# Side-chain replacements in a minibinder against a DUF2383 protein

Target, a DUF2383 domain-containing protein from Sphingobacteriaceae: MENLEAKTPLLNDLIQLNNDRIAGYENAIQELDDNDTDLKSEFHNFITQSYQFITELKDELERTGGKANDRATVEGEFFRSWMDMKALFSEDKRRAILKSCIEGENIIYEAYDYAEKLEEIPSDARFLLSQHKQQLKLASNKVMTLYEAENRA

Starting minibinder, 71 residues: PEGAVRRLRELAARVNRRDAAMVRPVITAVQDGEAAQPLLVLEGLVERGRGTQTIRDMIEILREHLREEAQ

Co-folded model of the target and the binder:
């Protein structure tokens, strides 16, 4: 209860990670070939998901007087540049992009898991993070399934 | 490569979670013998004015590693 001030930096970190996720999938869509419509459709769904998460995180912050900070991060720029580099040097751009997306999904999932488990986080915020984390697990499984299908093809 | 991987792991352990997330794929690239790729990305970030201390530390580790491999 006393750690409402701890909530603001934690939720803002997750807002920034969701913005990075959006930018990451936008970059992935741009890198894919015109024929990769199945991946582009799924990646648009993940972008929509992160926009909804940001709205919910901002609402939770504002409910208790916190201010949202959704500035772009250096880490997000690194991951987009890293994705581009891996795609450039890969014989299979589709597979390389999916592998990068798996790495990105792991990062945001771990951040949610870490934040959810902190004793300082209020129960309403913890519940919201748990709900996002469950949805992120489903998204990560979908990306992994798509990646594994490339290995069989 | 063991020296560079150890130094990168030590770096990841002493930085915040977000910076540590950048270090992990660099570790993997070093283990795979592809250290030049992350070095180019990191140097590009510094050139664009986005160089944090963590990024500069990784560059130093990678440059030393690649110099040692060239011998």
């Amino acid at each position: 209860m006393e750690n409402l001030e701890a909530k603001t930096p934690l939720l803002n970190d997750l807002i920034q990670l969701n913005n990075d996720r959006i930018a990451g999938y936008e970059n992935a869509i741009q890198e894919l070939d015109d024929n990769d419509t199945d991946l582009k459709s799924e990646f648009h769904n993940f972008i929509t998901q992160s926009y909804q998460f940001i709205t919910e995180l901002k609402d939770e912050l504002e409910r208790t007087g916190g201010k949202a900070n959704d500035r772009a991060t250096v880490e997000g720029e690194f991951f987009r540049s890293w994705m581009d580099m891996k795609a450039l040097f890969s014989e299979d751009k589709r597979r390389a992009i999916l592998k990068s997306c798996i790495e990105g999904e792991n990062i945001i999932y771990e951040a949610y898991d870490y934040a959810e488990k902190l004793e300082e986080i209020p129960s309403d915020a913890r519940f919201l993070l748990s709900q996002h984390k469950q949805q992120l697990k489903l998204a990560s499984n979908k990306v992994m399934t798509l990646y594994e299908a490339e290995n069989r093809a | 490569p063991e020296g560079a991987v150890r130094r990168l792991r030590e770096l990841a352990a002493r930085v915040n979670r977000r910076d540590a997330a950048m270090v992990r794929p660099v570790i993997t690239a070093v283990q795979d013998g592809e250290a030049a790729q992350p070095l180019l990305v990191l140097e590009g970030l510094v050139e664009r004015g986005r160089g944090t201390q963590t990024i500069r530390d990784m560059i130093e580790i990678l440059r030393e590693h690649l110099r040692e491999e060239a011998q």

The binder's second and third helices lie against a mostly helical target surface, where nonpolar F78, W82, M85 and I107 are accompanied by acidic D13, E75, E77 and E110. All structures and binding changes here are computed predictions, not laboratory measurements. Each mutant is built on and compared with the template, the best design up to that point.

## R17→L

Binder R17, in helix 2, hydrogen-bonds to the backbone of target E110 and rests against Y114. With R17→L in place, the binder is predicted to fall far short of the template. Leucine touches target D13, A111 and Y114, but its side chain cannot hydrogen-bond and carries no charge to complement the nearby acids, which may explain the loss.

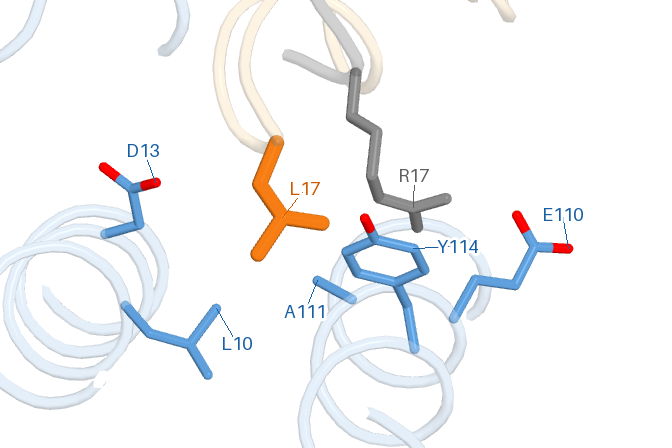
R17→L near target D13, E110, A111 and Y114, with the old side chain gray, the new one orange and target residues blue. Here and below, any dashes link polar atoms that lie close in one sampled model; a bond that most other predictions lack is treated as absent in the text.

## Q37→L

Binder Q37, in helix 3, lies against target W82 and M85. Modelled binding goes down with Q37→L. Leucine keeps both neighbors and adds target F89, while binder P25 loses target F78. Extra nonpolar contact here apparently does not improve the overall fit.

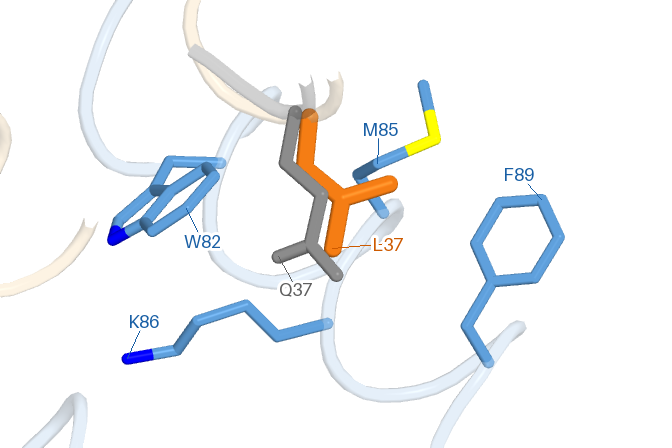
Q37→L beside target W82, M85, K86 and F89.

## L45→R

Binder L45, in helix 3, meets target E77 and F78. Predicted affinity for L45→R drops sharply. The model finds no reliable placement for this mutant, so its contacts cannot be read. Arginine may be a poor substitute for leucine against the F78 ring.

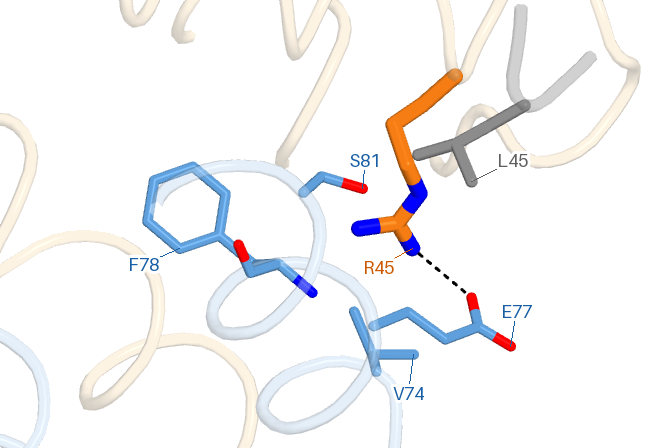
L45→R with target V74, E77, F78 and S81.

## R24→F

Binder R24, in helix 2, forms a salt bridge with target E110. The R24→F mutant is expected to underperform the template. Phenylalanine finds no lasting partner, so the charge pair seems to be surrendered for nothing.

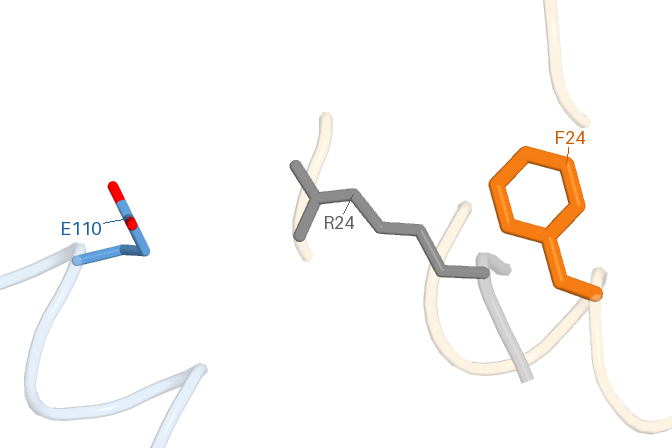
R24→F near target E110.

## M22→L

Binder M22, in helix 2, lies against target E75 and F78. Computed binding goes down steeply with M22→L. The binder's position becomes uncertain, leaving no contacts to explain the result. Branched leucine may not fit where slender, flexible methionine does.

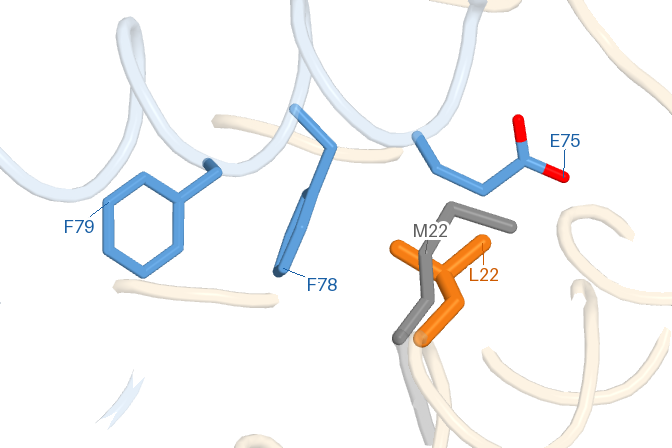
M22→L with target E75, F78 and F79.

## L45→V

This replacement shortens the binder leucine that meets target E77 and F78. Predicted affinity for L45→V falls. Valine only grazes target V74 and E77 and misses F78, suggesting that reach matters as well as hydrophobicity.

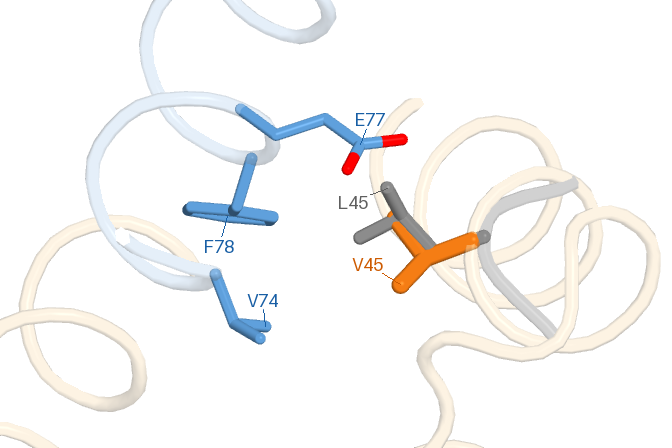
L45→V near target V74, E77 and F78.

## Q37→D

An acid replaces the binder glutamine beside target W82 and M85. With Q37→D, the binder is predicted to trail the template. Aspartate keeps M85 and forms a salt bridge with target K86, but leaves W82. Binder P25 and L40 also lose target F78 and M85, respectively, and the lost packing probably outweighs the new charge pair.

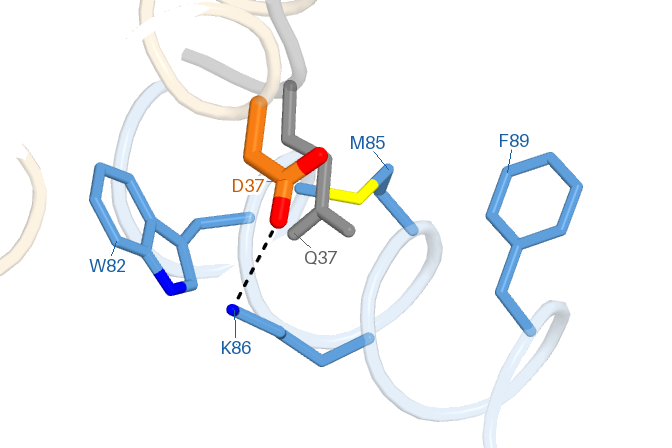
Q37→D beside target W82, M85, K86 and F89.

## P25→I

Binder P25, within helix 2, touches target F78 and W82. Modelled binding goes up with P25→I, and this mutant becomes the template. Isoleucine has the same partners, so the contacts alone do not explain the gain. It may cover the rings more fully, and it restores the backbone NH that proline denies a helix.

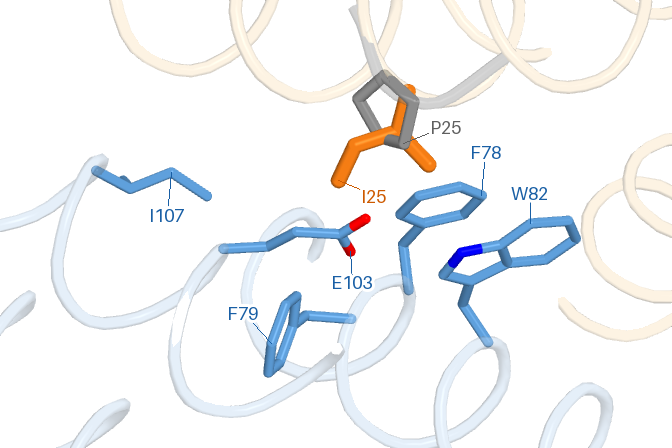
P25→I among target F78, F79, W82, E103 and I107.

## R17→I

Isoleucine replaces the binder arginine that reaches target Y114 and the E110 backbone. Predicted affinity for R17→I declines. The new side chain touches target A111 and Y114, and binder D19 now lies against target E75. As with leucine, nonpolar contact seems inadequate compensation for arginine's polar tip.

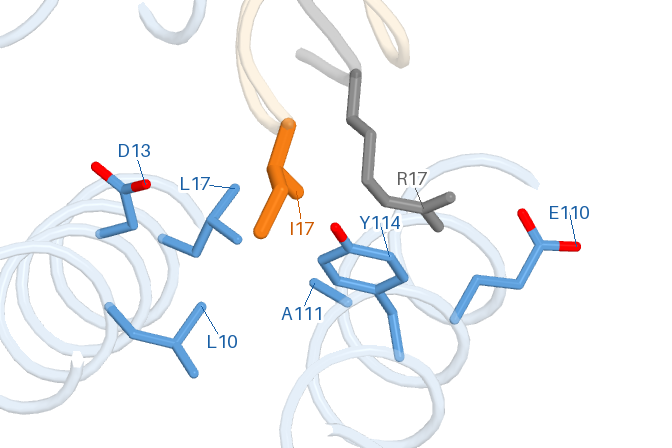
R17→I near target D13, E110, A111 and Y114.

## D19→S

Binder D19, in helix 2, sits close to target E75, which is also negatively charged. With D19→S, the binder is predicted to outbind the template. Serine hydrogen-bonds to E75, probably turning repulsion into attraction. The template now carries P25→I/D19→S.

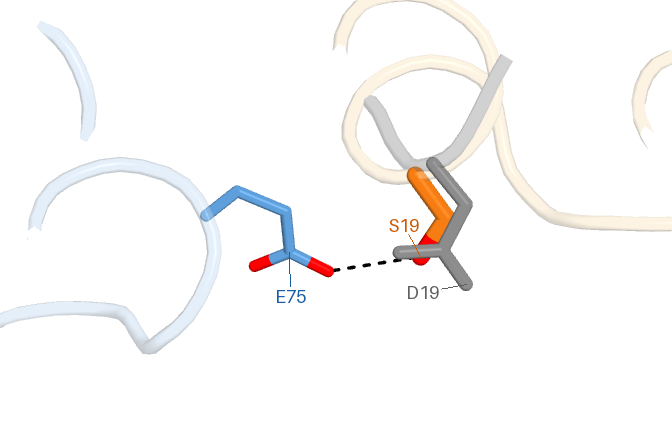
D19→S beside target E75.

## A29→L

Binder A29, in helix 2, abuts target W82. Computed binding goes down sharply with A29→L. Leucine still touches W82, but binder I25 loses that ring and binder Q37 loses a hydrogen bond to target K86. The larger side chain likely crowds a close fit.

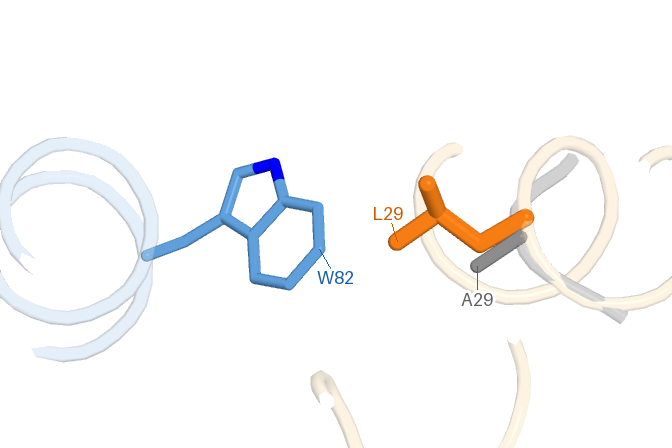
A29→L beside target W82.

## N16→P

Binder N16, in the loop before helix 2, only brushes target E75. Predicted affinity for N16→P stays about the same. Proline has no persistent target contact, consistent with a peripheral position, and is not carried forward.

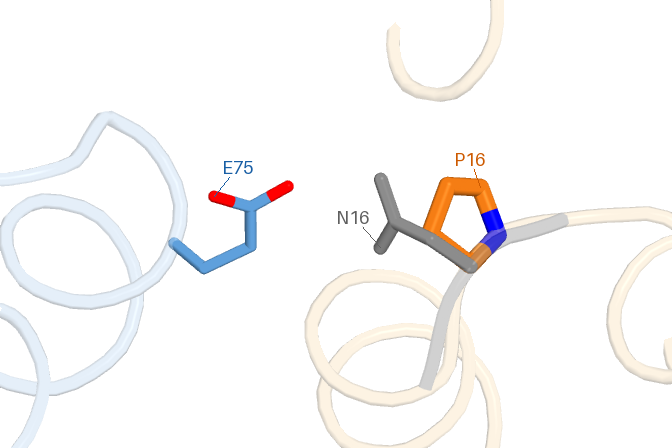
N16→P near target E75.

## R17→L on P25→I/D19→S

In this template, binder R17 rests against target Y114 without the E110 hydrogen bond. With R17→L, the binder is expected to underperform the template. Leucine contacts target A111 and Y114, and binder R18 gains target L17. The hydrogen bond therefore seems only part of arginine's value, and its charge or length may also count.

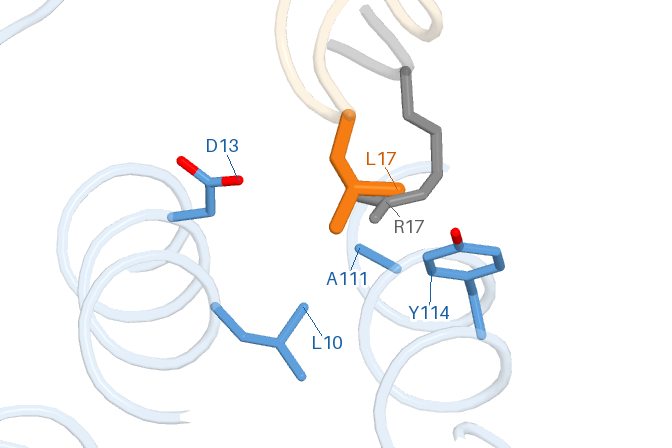
R17→L near target L10, D13, A111 and Y114.

## P38→V

Binder P38, in helix 3, touches target W82. Modelled binding goes up with P38→V, which joins the template. Valine reaches both target F78 and W82. Binder E34 also settles against W82, while E34 and Q37 give up their polar links to target K86. Better coverage of the rings plausibly outweighs those losses.

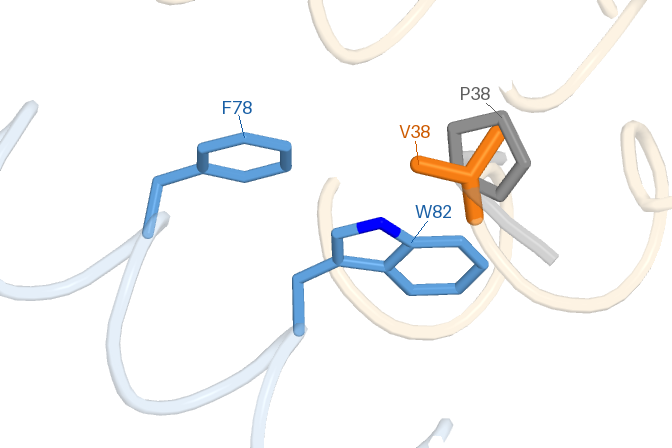
P38→V beside target F78 and W82.

## R17→P

In the current template, binder R17 contacts both target Y114 and the E110 backbone. Predicted affinity for R17→P is lower. Proline maintains neither contact, presumably being too short and lacking a hydrogen-bond donor.

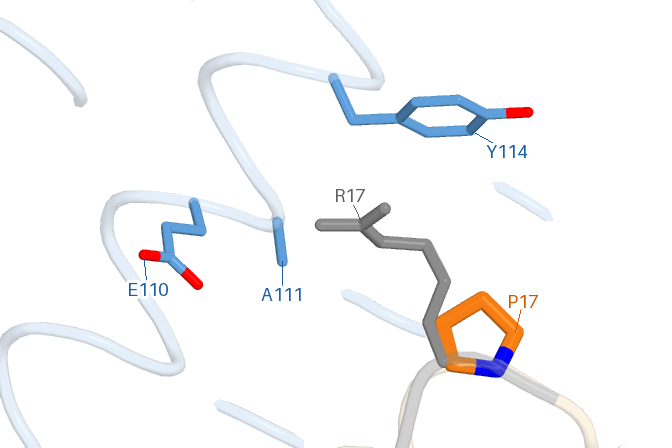
R17→P near target E110, A111 and Y114.

## V38→W

Binder V38 lies against target F78 and W82. With V38→W, the binder is predicted to lag far behind the template. Tryptophan adds target M85, and binder E34 regains its salt bridge to target K86. However, binder A29 and E34 lose target W82, and binder R17 loses its hydrogen bond. The bulky ring likely pushes neighboring contacts apart.

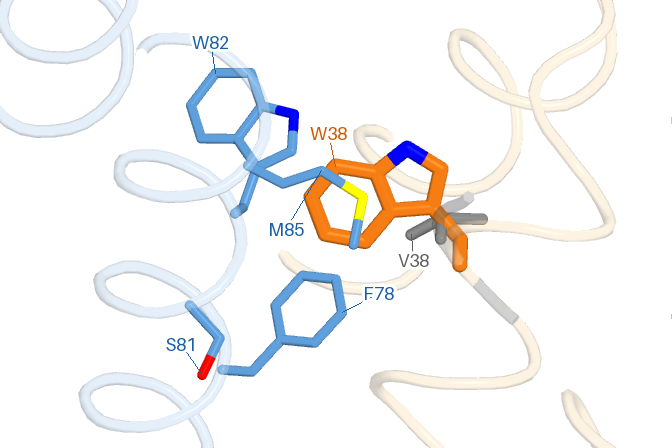
V38→W among target F78, S81, W82 and M85.

## L45→R on P25→I/D19→S/P38→V

Binder L45 still meets target E77 and F78. Computed binding goes down steeply with L45→R. Arginine hydrogen-bonds to target S81 and the binder shifts, with its R17, R18 and A21 losing contacts to target E110, T73 and I107, respectively. A long, charged side chain seems incompatible with the original seating, even with an acid nearby.

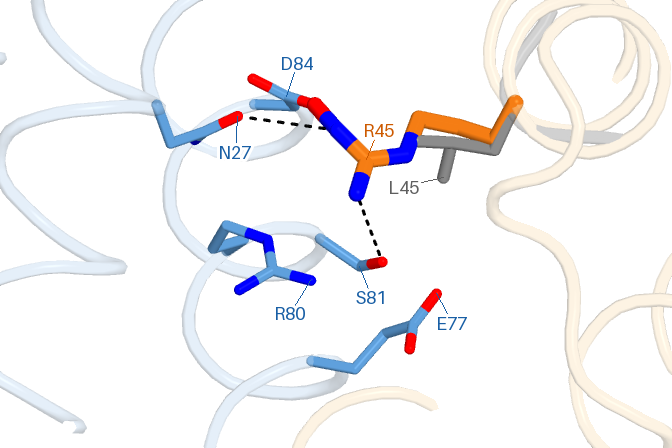
L45→R near target E77, R80, S81 and D84, with the old binder laid onto the new pose.

## A21→L

Binder A21, in helix 2, faces target I107. Predicted affinity for A21→L decreases. Leucine has the same partner, so the contacts give no clear reason, though space may be limited.

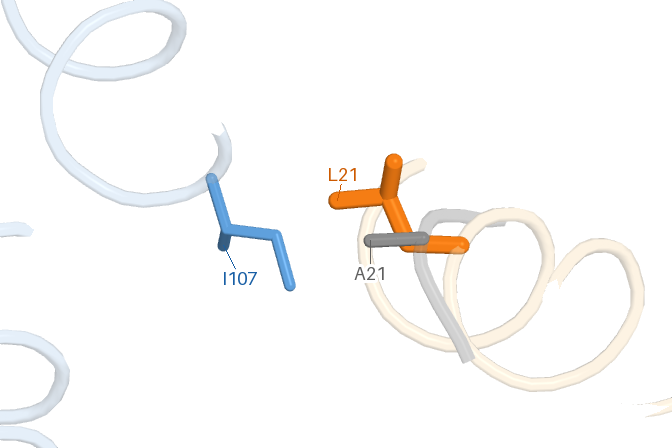
A21→L beside target I107.

## The final design

The best design carries P25→I/D19→S/P38→V. Its interface is modelled with confidence, and it is predicted to bind far better than the starting binder.

Final sequence: PEGAVRRLRELAARVNRRSAAMVRIVITAVQDGEAAQVLLVLEGLVERGRGTQTIRDMIEILREHLREEAQ

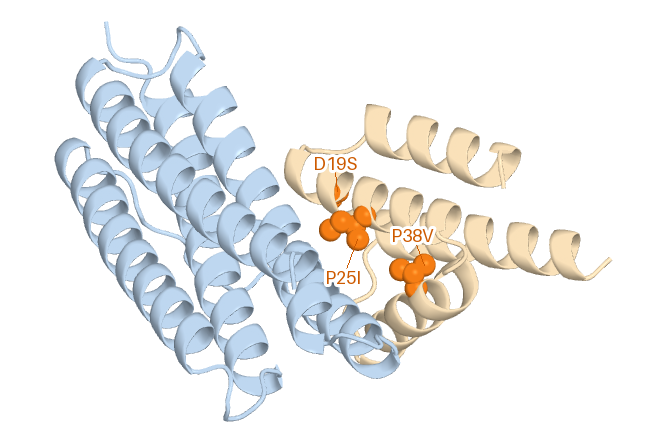
The final complex, with the target pale blue, the binder pale orange and side chains that differ from the start as orange spheres.

## What the predictions favor

The interface centers on target F78 and W82. The predictions favor medium-sized nonpolar side chains around these rings: methionine at binder position 22, isoleucine at 25, valine at 38 and leucine at 45. Binder V26, V41 and L42 complete the cluster but were not varied. Alanine is preferred to leucine at 21 and 29, and glutamine to leucine or aspartate at 37.

The target's acidic residues favor positive charges and hydrogen-bond donors, including arginine at binder positions 17 and 24 and serine at 19. The R24 salt bridge is absent from the final model, however, so its role is less certain. Binder R18 pairs with target D13, and binder R48 and R50 with target E77, though none of these arginines was varied.

The predictions argue against an acid facing target E75, nonpolar replacements for binder R17 or R24, leucine at 22, a charged or shortened side chain at 45, and excess bulk at 21, 29 or 38.